# Reading an antibody interface with a bacterial toxin

The starting design was an antibody Fv set against a largely helical face of a toxin from Zetaproteobacteria. All structures and outcomes here were computed, and none was measured.

Target sequence: MPACKVKLSDLAVADLVNIENYTAKTWGEAQADKYLAQLEQRINWLAGHVQLGRSREDIEYGLFSFPEGHHIVFYRLNGSLLEVARILHESMDVTQQLSS

Starting design: VH: EVQLVESGGGLVQPGGSLRLSCAASGFTFSSYWMHWVRQAPGKGLEWVASILVGVGLPSYADSVKGRFTISADTSKNTAYLQMNSLRAEDTAVYYCARGNREDTLTFVPLGFGYWGQGTLVTVSS VL: DIQMTQSPSSLSASVGDRVTITCRASQSYIRLDVAWYQQKPGKAPKLLIYSDSNLHSGVPSRFSGSRSGTDFTLTISSLQPEDFATYYCQQFFRIVSFTFGQGTKVELK

Structure prediction before any mutation:
């Protein structure tokens, strides 16, 4: 079956930049490279397994989430496009972060 | 069709400043990375700066950090390179370029698929 | 910045020859990809290969790219007269660095 194409929102790109900078500062560049690669790989995998995400209609109609490491990937489906809306730390207040 | 047109090159004295422009058309400007690459006469390609237009996220080569600033104006579909404290070694043809496409998972460009024709900057007394 | 060491700096070959150009990254990162470009005198570069091995639209199939660890290779399976040019590799790592190799000039014998 063909996988969805992936697109990162502007905010999701910023989320990844912040995650990379924090991880590199805390654990070094090699660990940041590894962790960011894992996030990226999960998102690409998710594009072929979109049905496995948790529905988050409690936050927004049509929103889904899927965990990876210490972060949660929030995404929407638009036809054959998987749009990553945010990538937030598991401890964050999701309603506050997505409503801004 | 994608078009990139550089302008603003010219002759400038060392220590001077110059602003290059890259007028873009034929694509959704805010969705792409834009890049500046230079080539000194008879030399190889040197990456100078890049910006993810919609986010405003710039990156610079070590050789130009603190002297050059890349920016973009989405209302004019134009990327800029502000060059300050110019040196003789900054003499080059400056190309602007756009990333190949946006339809895959990438926070970085998938190669520079589209290039302008370049604008010459000469830094000489 | 990641250093891309390109070799050879120049080579001479005949039409029909198999040509191999190598780039080596100074550091090994999972998220490092390479693109390859062709440039003829007085012209802007043309993208040939992106993401190590993907052929850009309109590029002849005699061009191919491959990767082994930090070594990246551009291969021209059967050199044609129009392939006389200078070739560059370019690394893509994170959102902060996009440096080029020094170039390889391919001359017809």

Numbering runs sequentially along each chain, not by an antibody convention. Heavy-chain L52, V55 and L57 lay along target D10, V13 and V17, while heavy-chain F107 rested against target L16 and E40. Light-chain R31 and R94 formed salt bridges among target E20, E29 and D33. Each trial modified the incumbent, the best design up to that point.

## Trial 1

With light-chain R31->G and I95->L, predicted binding was far weaker than the incumbent's. R31 had paired with target E20 and D33, and I95 had covered target V17. The variant could not be placed reliably. Glycine cannot form salt bridges, a plausible cause, but the replacements were not separated.

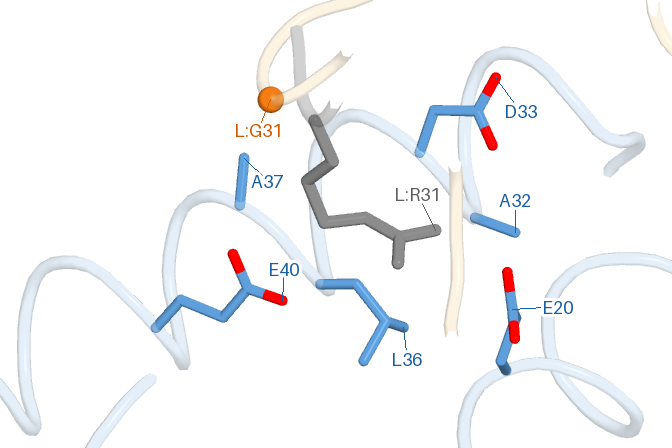
Light-chain R31->G near target E20, D33 and L36, with the old side chain gray, the new orange and target residues blue. In every panel, a dashed line is a polar contact in that particular model; the description keeps to bonds found in a majority of the models.

## Trial 2

Heavy-chain G54->S and L105->V, with light-chain F93->L, were predicted to make a better binder. Serine brought a hydroxyl to the interface and hydrogen-bonded to target D10, which glycine had only grazed. V105 gave up most of leucine's contact with target V6 and L8, while L93 stayed marginal. The pose also shifted, bringing heavy-chain F107 against target I43, so credit could not be assigned. All three were carried forward.

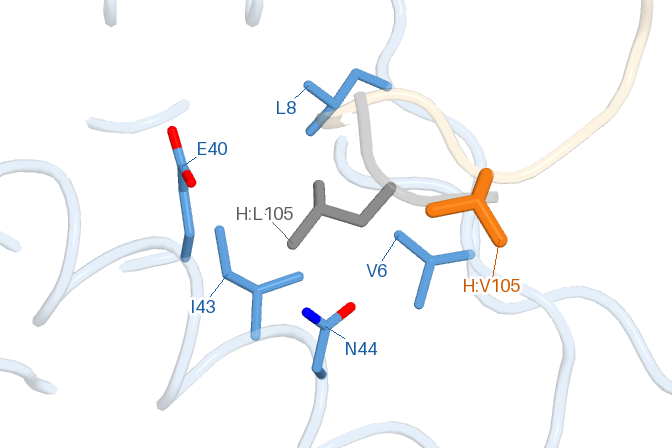
Heavy-chain L105->V near target V6, L8 and I43.

## Trial 3

Heavy-chain F107->P, with light-chain R94->G and V96->T, appeared unfavorable to predicted binding. Proline reached only target V13, abandoning the phenyl ring's broad patch around target L8, L16 and I43. Glycine lost arginine's bonds to target N21 and E29, while T96 still met target V17. Either loss could explain the decline.

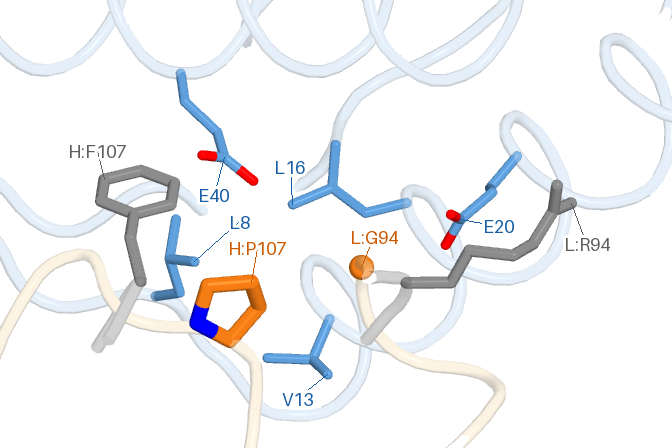
Heavy-chain F107->P and light-chain R94->G near target V13, L16 and E20, with the old binder laid onto the new pose.

## Trial 4

With light-chain R31->Y alone, affinity was expected to fall sharply. No dependable pose emerged. Arginine had offered a positive tip to target E20 and D33 and a flexible stem to target L36 and A37. Since bulky, neutral tyrosine could not substitute, charge and shape probably mattered here, consistent with trial 1.

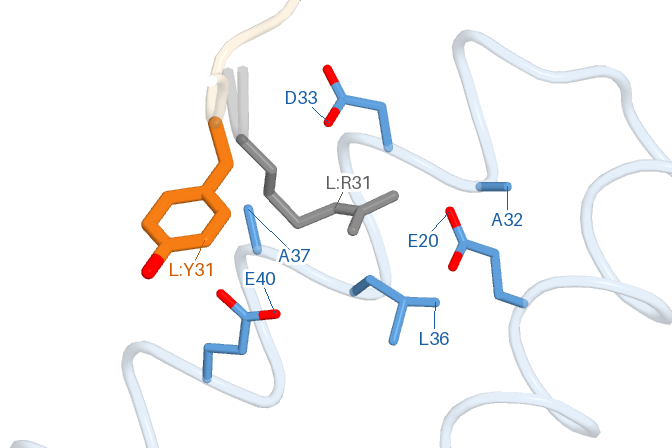
Light-chain R31->Y near target E20, D33 and L36, with the variant laid onto the earlier design's pose.

## Trial 5

Computed binding for heavy-chain D103->L was about level with the incumbent's. Both side chains lay against target K7, and leucine added a backbone-to-backbone hydrogen bond there. The acid seemed dispensable, but the extra bond brought no evident gain. The incumbent kept D103.

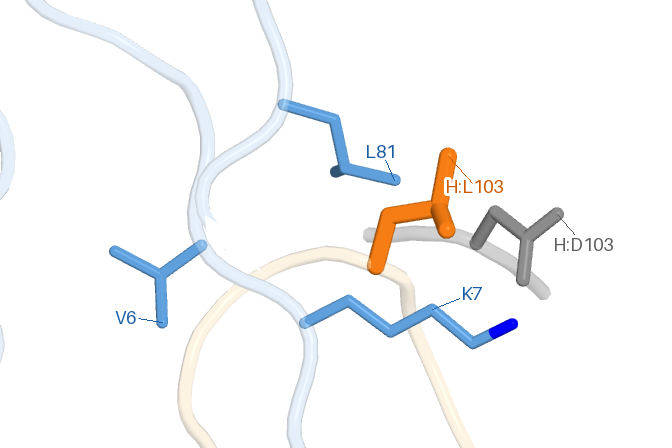
Heavy-chain D103->L near target V6 and K7.

## Trial 6

Light-chain L93->H and S97->R were predicted to improve the binder, and both were kept. Like leucine, H93 only brushed the target, now at E20 and E29 as well as D33. Position 97 made no steady contact before or after, and light-chain R31 lost its salt bridge to target D33. The contacts did not explain the gain, though added positive charge may have suited this acidic surface.

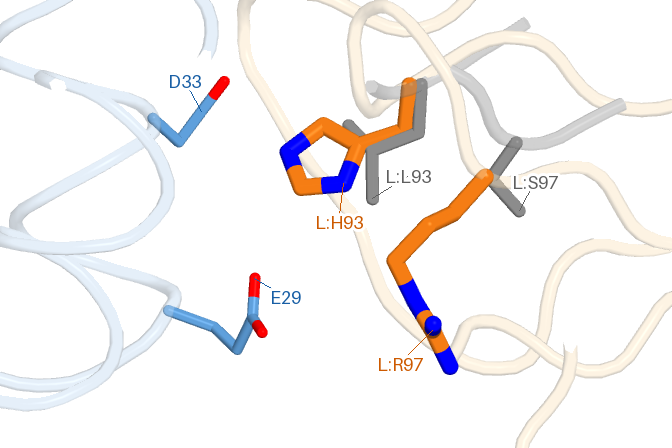
Light-chain L93->H and S97->R, shown with target E29 and D33.

## Trial 7

Heavy-chain F107->Y with light-chain I30->V proved unfavorable in the prediction. Tyrosine kept target L8, L16 and E40 but lost L36, L39 and I43, perhaps because its hydroxyl fitted poorly among them. V30 retained its backbone hydrogen bond to target D33 but no longer nestled against that residue. Light-chain D1 also approached the like-charged target E29.

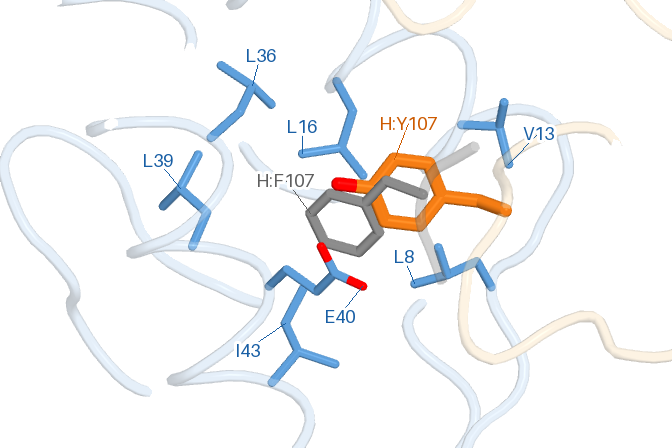
Heavy-chain F107->Y among target L8, L16, L36, L39 and I43.

## Trial 8

With heavy-chain L52->I, V55->F and T106->I, expected affinity dropped steeply. F55 added contact with target A14, and I106 reached target L8 and L16. However, I52 withdrew from target D10 and scarcely met V13, heavy-chain S54 sat less closely against target D10, and heavy-chain E102 approached that same acid. Poorer fit and repulsion may have outweighed the added hydrophobic contact.

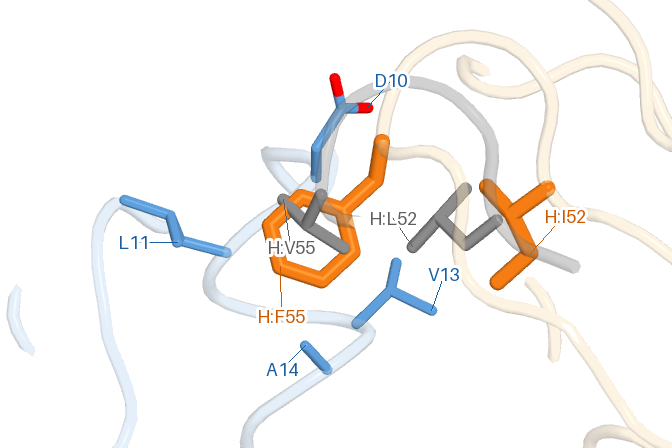
Heavy-chain V55->F and L52->I beside target D10, L11, V13 and A14.

## Trial 9

Modelled binding for heavy-chain V105->I with light-chain I30->L and I95->V was weaker than the incumbent's. V105 had by now settled against target V6, E40, I43 and N44, whereas isoleucine merely skimmed V6. L30 lost close contact with target D33, and V95 with target L16 and E20, though both kept their backbone hydrogen bonds. Even these conservative replacements apparently loosened the fit.

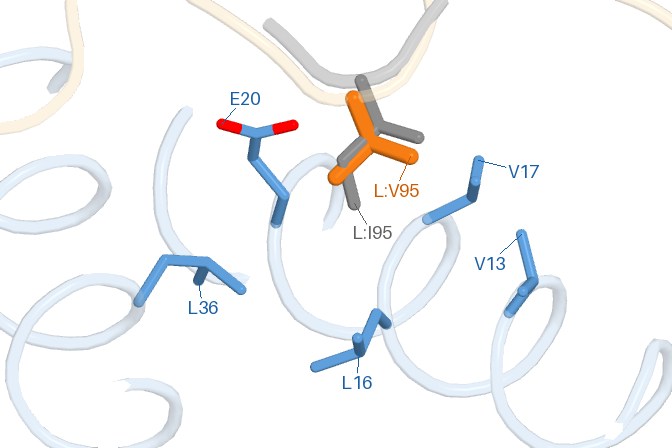
Light-chain I95->V beside target L16, V17 and E20.

## Trial 10

Heavy-chain L52->I and V105->F, with light-chain I95->V, were predicted to leave a much poorer binder. I52 kept target D10 but lost V13. F105 traded valine's snug seat for a backbone hydrogen bond to target V6, and V95 again fell short of target L16. Each shed nonpolar contact, so none could be singled out.

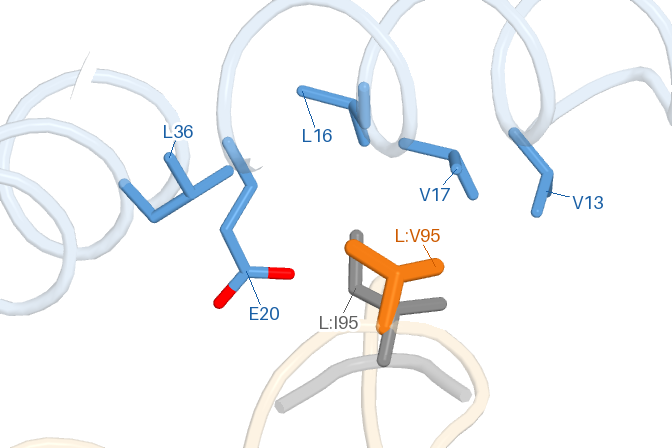
Light-chain I95->V near target V13, L16, V17 and L36.

## Trial 11

Heavy-chain S54->G with F107->I was strongly unfavorable to modelled binding. Glycine surrendered the hydrogen bond to target D10. Isoleucine, like tyrosine earlier, kept target L8, L16 and E40 but missed L36, L39 and I43. Weakening two separate sites together may explain the size of the drop.

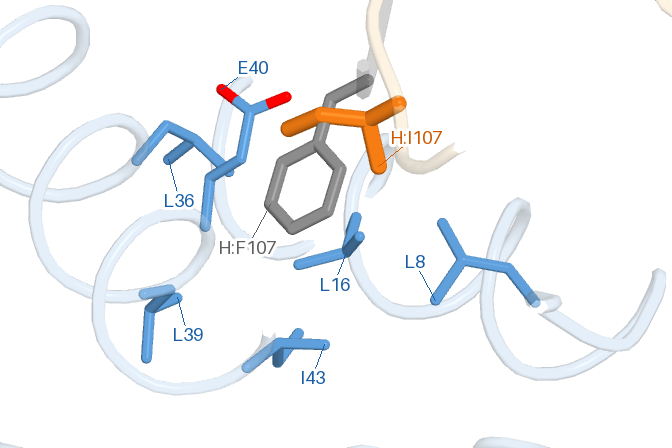
Heavy-chain F107->I among target L8, L16, L36, L39 and I43.

## Trial 12

With heavy-chain D103->Y, affinity was expected to rise, and the replacement joined the incumbent. Aspartate had only grazed target V6 and K7, whereas tyrosine lay against target V13. Light-chain H93 also gained a hydrogen bond to target E29 and closer contact with D33. Because leucine had changed little on an earlier incumbent, the benefit probably came from the ring's reach rather than simply removing charge.

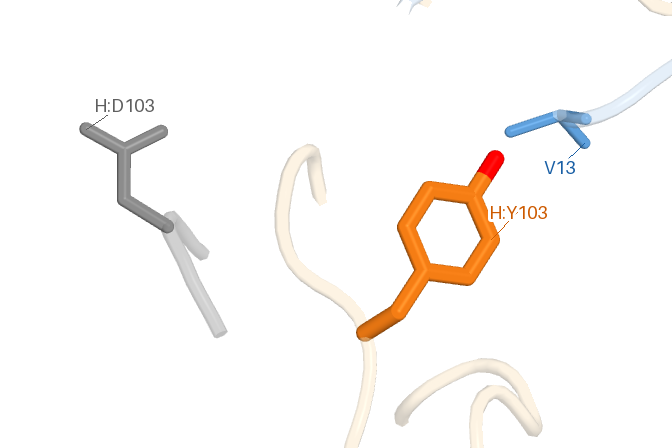
Heavy-chain D103->Y beside target V13, with the old binder laid onto the new pose.

## Trial 13

Predicted binding for heavy-chain L57->W and T106->N with light-chain V96->M fell far below the incumbent's. Tryptophan kept target V17 but exchanged A14 for the polar N18. N106 remained peripheral, M96 still met target V17, and light-chain H93 lost its bond to target E29. The bulky indole may have disturbed the seating, though these modest contact changes hardly explained so large a decline.

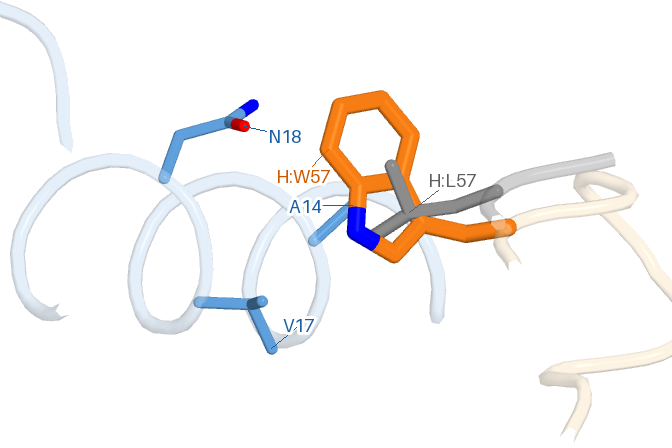
Heavy-chain L57->W beside target A14, V17 and N18.

## Trial 14

Heavy-chain V55->Q and L57->F, with light-chain I95->M, were predicted to weaken the binder greatly. The original aliphatic residues had lined the target helix from D10 to E20. Longer or bulkier side chains may have crowded it, but the variant's pose was too uncertain to tell.

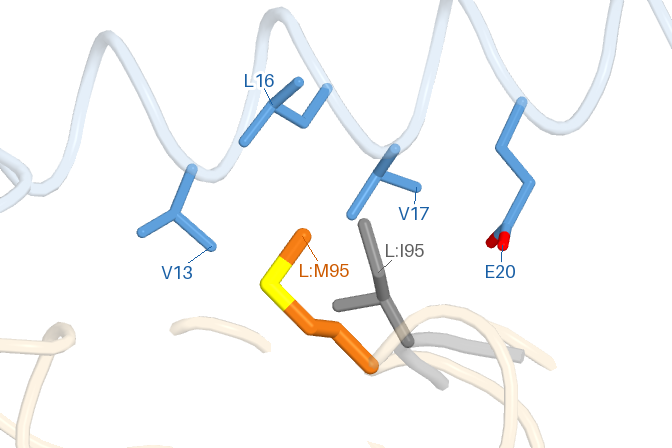
Light-chain I95->M near target L16, V17 and E20, with the variant laid onto the earlier design's pose.

## Trial 15

Heavy-chain L52->V with light-chain Y29->R was highly unfavorable to computed binding. Valine kept target V13 but lost D10. Arginine stayed against target D33, lost E29 and formed no salt bridge with either. Light-chain I30 and R31 lost their backbone bonds to target D33, and light-chain H93 its bond to target E29, suggesting that tyrosine had helped seat these loops.

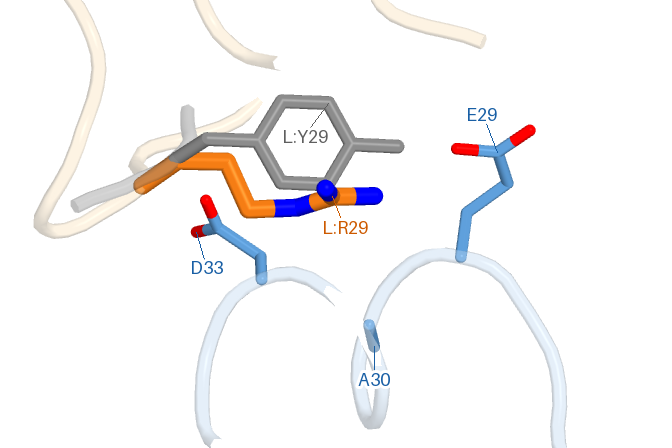
Light-chain Y29->R beside target E29, A30 and D33.

## What the target asks of a binder

The best design came from trial 12, with a confidently modelled interface and far stronger predicted binding than the start. It carried heavy-chain G54->S, D103->Y and L105->V, and light-chain F93->H and S97->R.

Final design: VH: EVQLVESGGGLVQPGGSLRLSCAASGFTFSSYWMHWVRQAPGKGLEWVASILVSVGLPSYADSVKGRFTISADTSKNTAYLQMNSLRAEDTAVYYCARGNREYTVTFVPLGFGYWGQGTLVTVSS VL: DIQMTQSPSSLSASVGDRVTITCRASQSYIRLDVAWYQQKPGKAPKLLIYSDSNLHSGVPSRFSGSRSGTDFTLTISSLQPEDFATYYCQQFHRIVRFTFGQGTKVELK

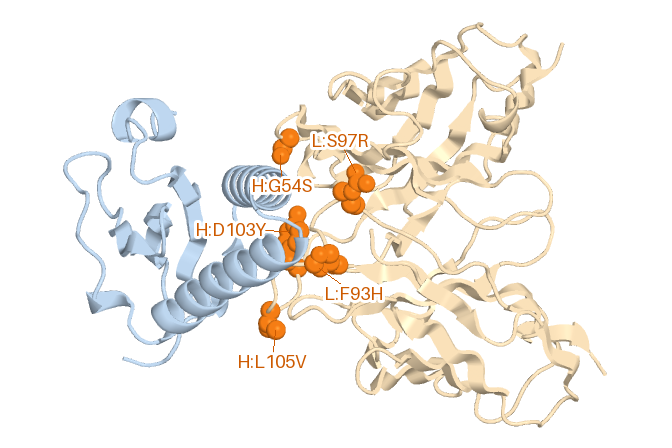
The whole final complex, with the target pale blue, the binder pale orange and side chains that differ from the start as orange spheres.

The predictions favored close-fitting nonpolar side chains along target V13, A14, L16 and V17: leucine at heavy-chain 52 and 57, isoleucine at light-chain 95, and tyrosine's ring at heavy-chain 103. They also favored heavy-chain F107 against target L8, L16 and I43, a compact valine at heavy-chain 105, and a small hydrogen-bond donor at heavy-chain 54 for target D10.

The acidic patch of target E20, E29, D33 and E40 suited light-chain R31 and R94, supported by light-chain Y29, H93 and the backbone of I30. Only light-chain R31 and heavy-chain 103 were tested alone, so the other preferences are less certain.

The predictions argued against removing those arginines, enlarging heavy-chain 55 or 57, or trading the well-fitted leucines and isoleucines for near relatives. Extra bulk or positive charge was no substitute for fit.